Scientist: Here is an antibody Fv set against a TonB family protein from bacteria. HC is its heavy chain variable domain and LC its light one, and residues are counted straight along each chain. Such proteins help carry energy from the inner membrane to transporters in the outer one.

Target: MRGGLNNRGPAASGGSGKAARSREEIELIFDRNKGRIYSLYACALRDNAELQGKLVLEFTIAPSGEVTMCRVVSSELKDPDLERKIIALVRLFRFDPKDVDSVTTTKPIDFFPA

Starting design, HC then LC: VH: QVQLQQSRAELARPGASVKMSCKASGYNFLNHSMQWVKQRPGQALEWIGYILPKEGYTKNNQKFKDKATLTADKSSSTAYMQLSSLTSDDSAVYYCARLLPALDYWGQGTTLTVSS VL: DIVLTQSPAILSVTPGDSVSLSCRASQSIDDELHWYQQRSHESPRLLITYASSLESGIPSRFSGNGSGTDFTLNINSVETEDFGMYFCQQGEAYPFTFGGGTKLEIK

How does it sit?

Colleague: All of this is computed: the poses and rankings come from a structure prediction model's view of the interface, and no experiment backs them. In the predicted pose, HC lies along target strands. HC Asn31, His32 and Ser33 meet target Val73, Ser74 and Ser75, largely through hydrogen bonds involving the backbone. HC Leu52 rests on target Val73, HC Tyr57 on target Arg71, and HC Tyr50 and Lys59 reach target Glu58. From CDR-H3, HC Leu100 covers target Lys54 and Glu76, while HC Pro101 touches target Pro108. LC Glu32 and Glu92 form salt bridges with target Arg23, on a helix. LC Tyr50 lies on target Pro108, and LC Tyr94 bonds to target Glu58.

Scientist: Take CDR-H1 first: tyrosine in place of HC His32, with aspartate in place of HC Ser33.

Colleague: This mutant ranks far worse, so the starting design remains the incumbent. His32 bonds through its side chain to the backbone of target Ser75, and Ser33 bonds to target Val73 and Ser74. With both replaced, the model finds no placement it trusts. Perhaps the larger side chains crowd a close-fitting strand, but the two mutations aren't separated.

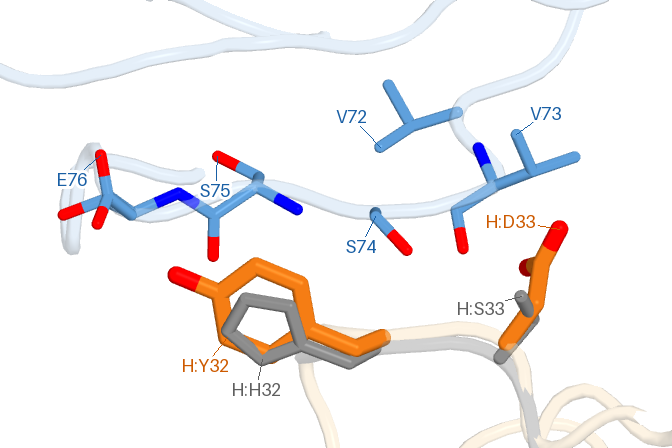
HC His32 to tyrosine and HC Ser33 to aspartate, laid onto the earlier pose near target Val73, Ser74 and Ser75; old side chains are gray, new ones orange, target residues blue. Only one of the repeated predictions is pictured each time, with dashes for its possible hydrogen bonds; the description keeps to bonds found in a majority of the models.

Scientist: Next, glutamate in place of HC Leu52, paired with leucine in place of LC Gly91.

Colleague: It ranks far worse. Leu52 sits on target Val73, a greasy contact, while LC Gly91 only grazes target Thr105 and Thr106. Neither new residue gets a reliable position. A charged glutamate is probably a poor partner for valine, though the LC mutation may share the blame.

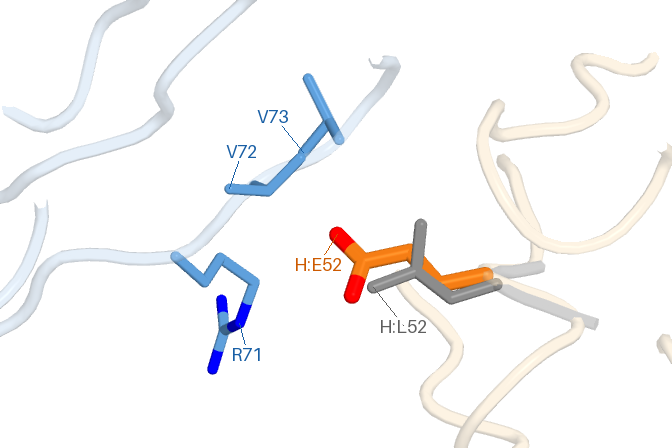
HC Leu52 to glutamate, laid onto the earlier pose beside target Arg71, Val72 and Val73.

Scientist: What about leucine in place of HC Tyr50, together with phenylalanine in place of HC Leu100?

Colleague: Far worse again. Tyr50 bonds to target Glu58, and Leu100 covers target Lys54 and Glu76. The predicted interface is no longer dependable with both changed. Leucine has no hydroxyl to bond with the glutamate, which may matter; how much the bulkier phenylalanine adds can't be told.

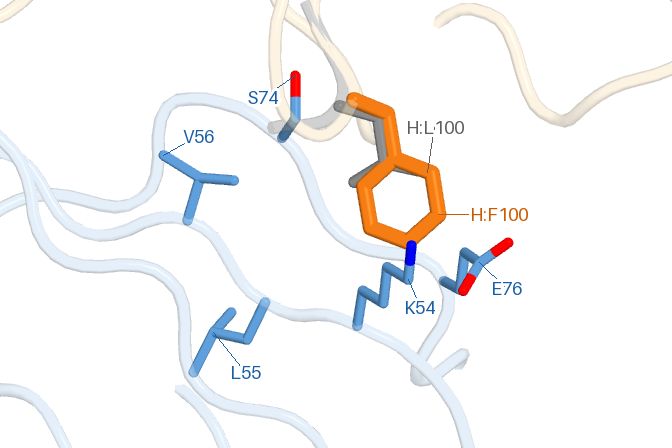
HC Leu100 to phenylalanine, laid onto the earlier pose near target Lys54, Ser74 and Glu76.

Scientist: On the light chain, arginine in place of LC Tyr50, alone.

Colleague: This one ranks better and becomes the incumbent, so Arg50 is carried forward. Like the tyrosine, it lies against target Pro108. It also comes near target Lys107, another positive charge, which should be unfavorable if anything. The contacts at this position therefore don't explain the gain.

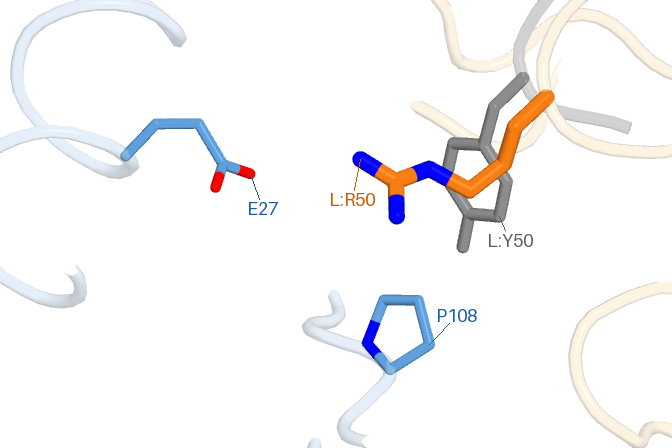
LC Tyr50 to arginine, with target Glu27 and Pro108.

Scientist: With Arg50 in place, consider isoleucine for HC Leu52 and asparagine for HC Leu100.

Colleague: The double mutant ranks far worse. Leu52 still rests on target Val73, and Leu100 now touches target Ser74 as well as Lys54 and Glu76. Neither replacement is placed with any certainty. Polar asparagine may give up nonpolar contact that leucine supplies, but the isoleucine arrives with it, so the fault can't be assigned.

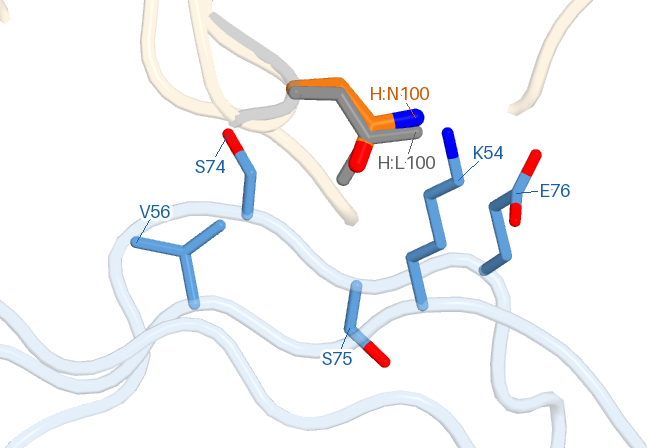
HC Leu100 to asparagine, laid onto the earlier pose near target Lys54, Ser74 and Glu76.

Scientist: And aspartate in place of HC Tyr57? It would face target Arg71, so the charges are opposite.

Colleague: Even so, it ranks far worse. In the incumbent, Tyr57 both bonds to Arg71 and lies against it. The model can't settle the aspartate there. Opposite charge evidently doesn't make up for the change; my inference is that the loss of the broad aromatic ring costs more.

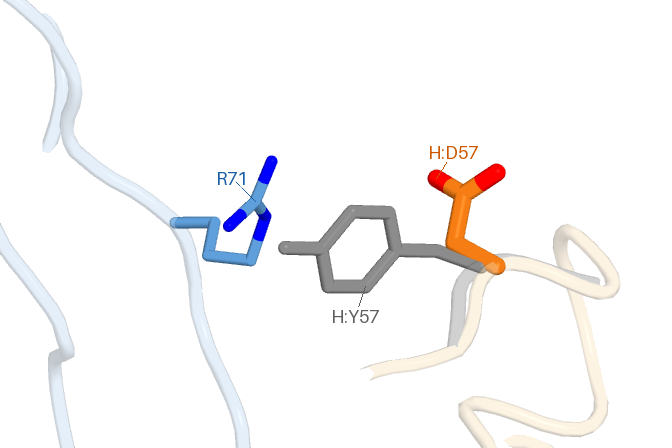
HC Tyr57 to aspartate, laid onto the earlier pose beside target Arg71.

Scientist: Now HC Leu52 by itself, with alanine in its place.

Colleague: That ranks worse, though not drastically. Alanine keeps no lasting contact with the target, where leucine covers Val73. Nearby, HC Ser33 loses its side-chain bond to the Val73 backbone and HC Tyr57 its bond to target Arg71. LC Glu32 picks up contact with target Pro108, too little to compensate. Alanine is probably just too short to fill the space.

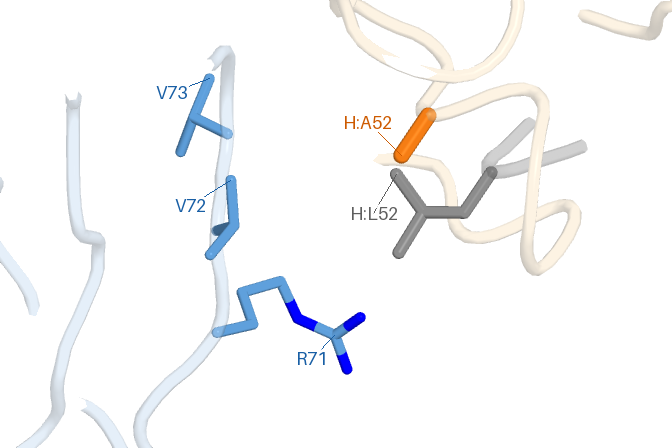
HC Leu52 to alanine, with target Arg71, Val72 and Val73.

Scientist: Then methionine in place of HC Tyr50, plus leucine in place of LC Ser28.

Colleague: This pair ranks worse. Met50 leaves target Glu58 and leans on target Val73 instead, while LC Leu28 merely brushes target Glu24. The pose shifts: HC Tyr57 now bonds to Glu58 rather than target Arg71, and HC Glu55 forms a salt bridge with that arginine. However, HC His32 and Ser33 lose side-chain bonds to the target backbone. Methionine's lack of a hydroxyl may contribute, but the mutations come as a pair.

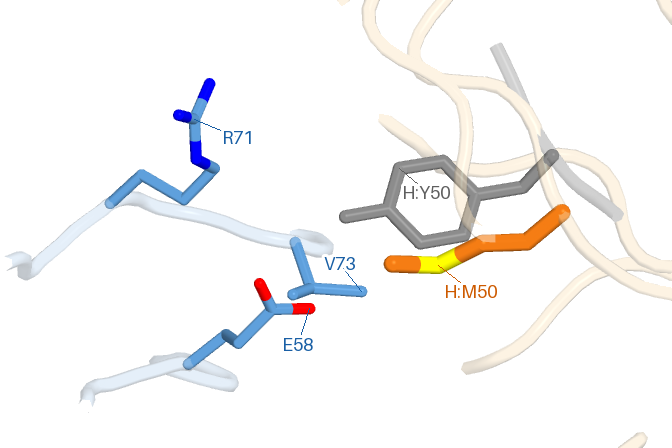
HC Tyr50 to methionine, with target Glu58, Arg71 and Val73.

Scientist: In CDR-H3, aspartate in place of HC Pro101.

Colleague: It ranks far worse, and here a single mutation is responsible. Pro101 lies on target Pro108, one nonpolar ring against another. Aspartate gets no trustworthy position. A charged side chain is likely a bad match for that proline.

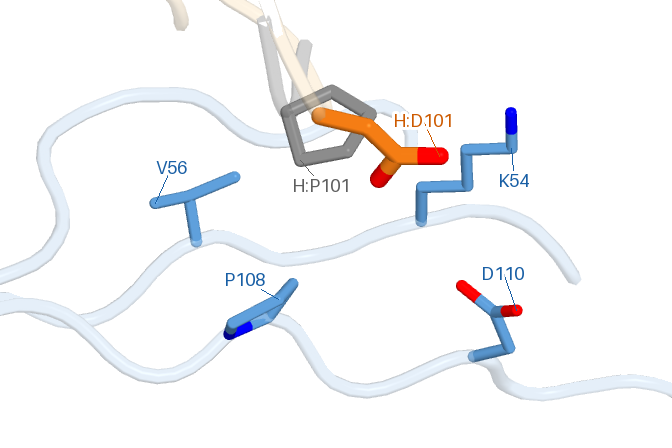
HC Pro101 to aspartate, laid onto the earlier pose near target Lys54, Val56, Pro108 and Asp110.

Scientist: Isoleucine in place of HC Leu100, along with histidine in place of LC Ser28?

Colleague: The pair ranks far better, and both mutations join Arg50 in the new incumbent. Ile100 keeps the contacts with target Lys54, Ser74 and Glu76 and adds Ser75. LC Ser28 only skims target Ala12, whereas His28 lies on target Arg23 and Glu24. The pose also shifts: HC Leu99 reaches target Val56, LC Glu32 bonds to target Thr106, and LC Arg50 moves out of target Lys107's reach. HC His32 does lose its bond to the Ser75 backbone. More contact surface is a plausible reason, but nothing shows which mutation matters more.

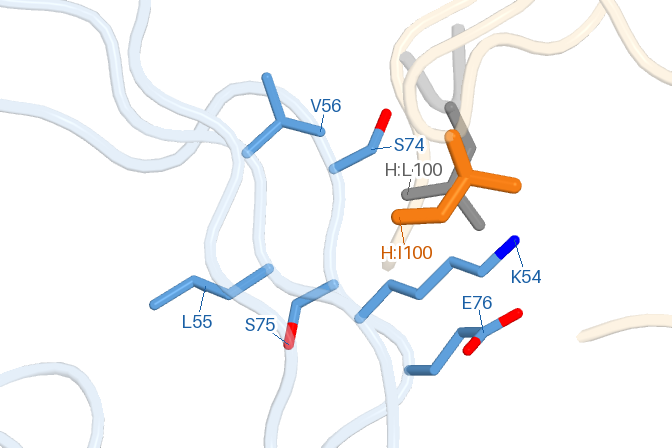
HC Leu100 to isoleucine, with target Lys54, Ser74, Ser75 and Glu76.

Scientist: LC Asp30 now sits against target Glu27, two negative charges together. What does leucine do in its place?

Colleague: It ranks far worse, although it removes that repulsion. Asp30 touches Glu27 in the incumbent, and the model has no firm position for leucine. The listed contacts don't account for so large a drop.

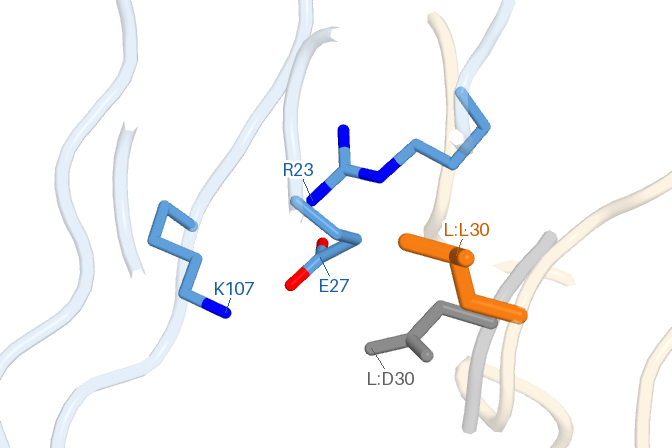
LC Asp30 to leucine, laid onto the earlier pose near target Arg23, Glu27 and Lys107.

Scientist: What about tyrosine at LC Asp30 with tryptophan in place of LC Glu32?

Colleague: Far worse. Glu32 holds a salt bridge with target Arg23, bonds to target Thr106 and touches target Pro108. Neither aromatic replacement keeps a stable contact, and the pose moves. HC Tyr57 loses its bond to target Arg71, and LC His28 comes off Arg23. Losing the negative charge opposite Arg23 is a likely cause, with the change at Asp30 mixed in.

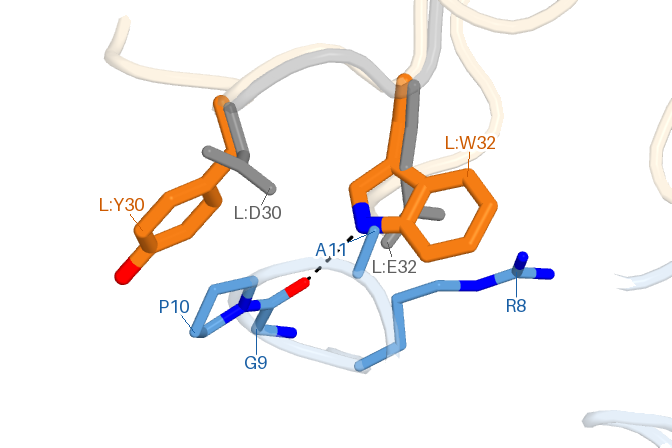
LC Asp30 to tyrosine and LC Glu32 to tryptophan, with the old binder laid onto the new pose near target Arg8, Gly9, Pro10 and Ala11.

Scientist: Proline in place of HC Tyr50, with asparagine in place of LC Ala93?

Colleague: This mutant ranks far worse. Tyr50 supplies the bond to target Glu58; LC Ala93 just skirts target Thr104 and Thr105. Both new residues are left without a credible placement. Proline, like the leucine and methionine before it, has no hydroxyl, which fits the result without proving it, since Ala93 changes too.

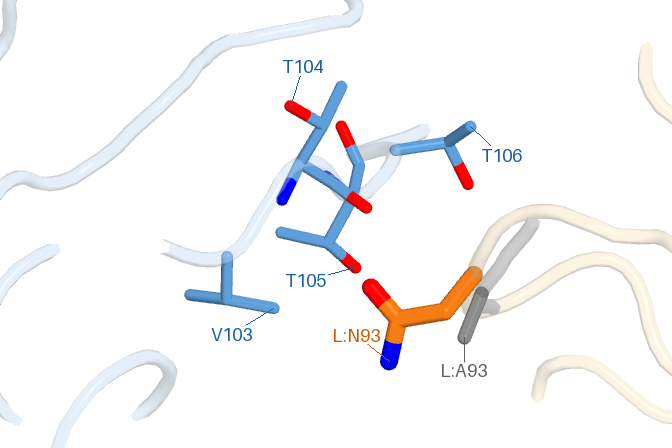
LC Ala93 to asparagine, laid onto the earlier pose near target Val103, Thr104, Thr105 and Thr106.

Scientist: Staying in CDR-L3, glutamine in place of LC Ala93 and isoleucine in place of LC Tyr94.

Colleague: It ranks far worse. Gln93 finds target Val103, but Ile94 keeps only a backbone bond to target Thr104. Gone are Tyr94's bond to target Glu58 and its cover over Glu58, Thr104 and Thr106. The shifted pose also drops the bond between HC Tyr57 and target Arg71. Isoleucine offers neither ring nor hydroxyl, a reasonable explanation, but this pair can't isolate it.

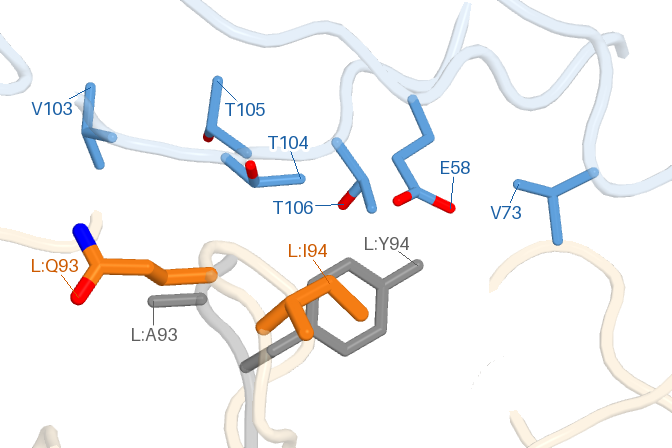
LC Ala93 to glutamine and LC Tyr94 to isoleucine, with target Glu58, Val103, Thr104 and Thr106.

Scientist: Back on HC, tyrosine in place of Ser33 and isoleucine in place of Leu52.

Colleague: Far worse once more. Ser33 bonds to target Val73 through the backbone and to target Ser74 through both backbone and side chain; Leu52 covers Val73. The model commits to no position for either replacement. Tyrosine is much larger than serine and may not fit so near the strand, but isoleucine at 52 again comes with a partner.

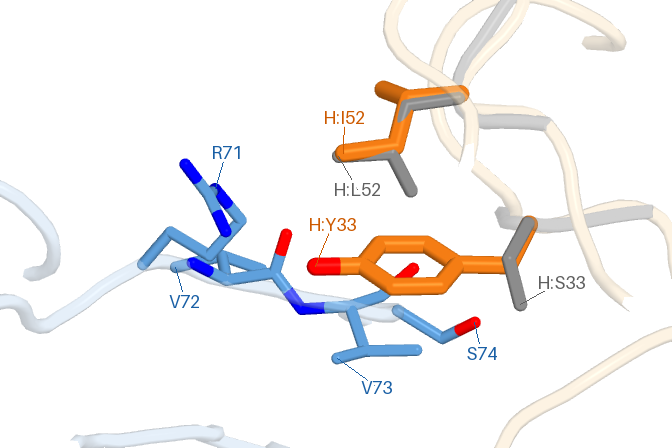
HC Ser33 to tyrosine and HC Leu52 to isoleucine, laid onto the earlier pose near target Arg71, Val72, Val73 and Ser74.

Scientist: Threonine in place of HC Tyr57, with LC Arg50 returned to tyrosine?

Colleague: The combination ranks far worse. Thr57 only skims target Arg71. LC Tyr50 still lies on target Pro108 but lacks the salt bridge that Arg50 makes with target Asp110 in the incumbent. As the pose shifts, HC Lys59 loses its salt bridge with target Glu58, and LC His28 loses target Arg23 and Glu24. HC His32 regains its bond to the Ser75 backbone, to little effect. The smaller threonine and the missing positive charge could both contribute.

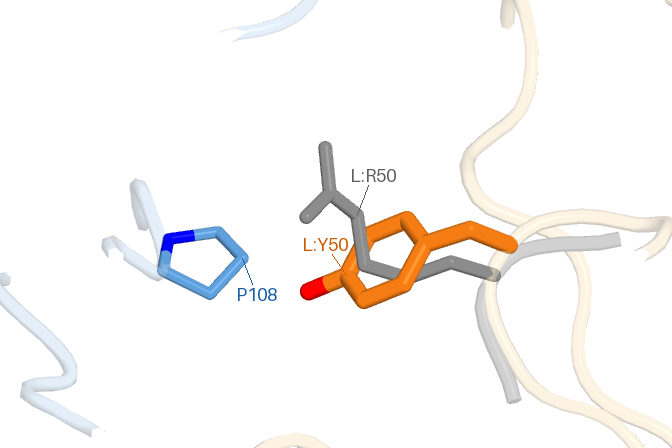
LC Arg50 to tyrosine, with the old binder laid onto the new pose beside target Pro108.

Scientist: Glutamine in place of LC Tyr94, with nothing else changed?

Colleague: It ranks far worse, this time with one mutation to answer for it. Tyr94 bonds to target Glu58 and covers Glu58, Thr104 and Thr106. Glutamine is polar and could still form hydrogen bonds, yet its predicted placement isn't reliable. That suggests the aromatic ring matters here, not polarity alone.

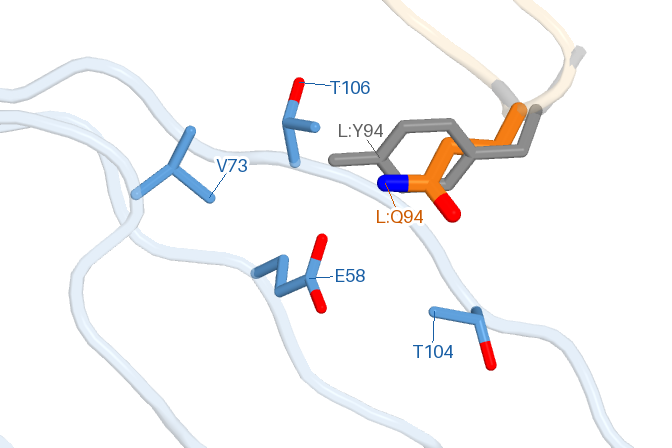
LC Tyr94 to glutamine, laid onto the earlier pose near target Glu58, Val73, Thr104 and Thr106.

Scientist: Valine in place of HC Leu52, with asparagine in place of LC Asp30?

Colleague: This pair ranks worse, so the incumbent stands. Val52 scarcely meets target Val72 and Val73, and LC Asn30 scarcely meets target Arg23 and Glu27. After a shift in pose, HC Glu55 gains a salt bridge with target Arg71, but HC Lys59 loses the one with target Glu58. Valine's shorter reach is a plausible factor; the share due to Asn30 is unknown.

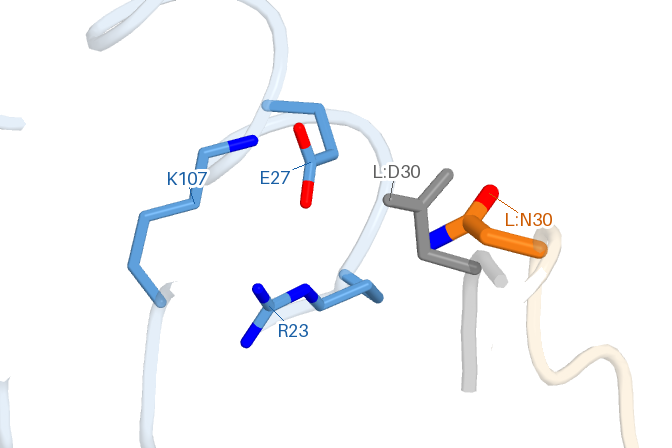
LC Asp30 to asparagine, with target Arg23, Glu27 and Lys107.

Scientist: So which design ends up on top?

Colleague: The one carrying isoleucine in place of HC Leu100, histidine in place of LC Ser28 and arginine in place of LC Tyr50. It ranks far better than the starting design, and the model is confident of its interface.

Best design, HC then LC: VH: QVQLQQSRAELARPGASVKMSCKASGYNFLNHSMQWVKQRPGQALEWIGYILPKEGYTKNNQKFKDKATLTADKSSSTAYMQLSSLTSDDSAVYYCARLIPALDYWGQGTTLTVSS VL: DIVLTQSPAILSVTPGDSVSLSCRASQHIDDELHWYQQRSHESPRLLITRASSLESGIPSRFSGNGSGTDFTLNINSVETEDFGMYFCQQGEAYPFTFGGGTKLEIK

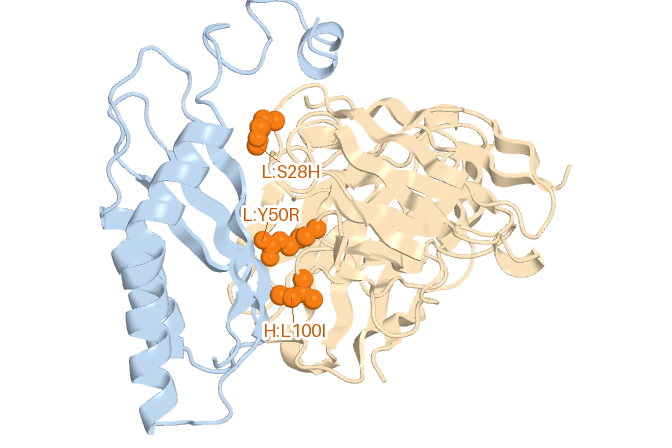
The whole final complex, with the target pale blue, the binder pale orange and the side chains that differ from the start as orange spheres.

Scientist: What does this target want from a binder?

Colleague: On HC, the predictions favor a small serine at 33 against the target's Val73 to Ser75 strand, and a leucine at 52 over Val73. Alanine alone falls short at 52; valine, isoleucine and glutamate also fail, but only in pairs. They favor tyrosine at 57 against target Arg71, where aspartate alone does badly, and a nonpolar proline at 101 against target Pro108. Tyrosine at 50, bonded to target Glu58, looks useful, though every test of it includes a second mutation.

At HC 100, a branched nonpolar side chain suits the patch around target Lys54 and Ser74. Isoleucine's advantage over leucine is shared with LC His28, so neither gets sole credit.

On LC, the clearest preference is tyrosine at 94, over target Glu58 and the nearby threonines. Arginine at 50 is favored over tyrosine, for reasons the contacts leave open. Glutamate at 32 suits target Arg23, on evidence from one paired test. Aspartate at 30 is best left alone, even without a clear reason.

What to avoid, on these predictions, is charge against the target's valine and proline surfaces, bulk beside its Val73 to Ser75 strand, and the loss of tyrosines that meet Glu58 and Arg71. Whether any of this holds for real binding remains untested.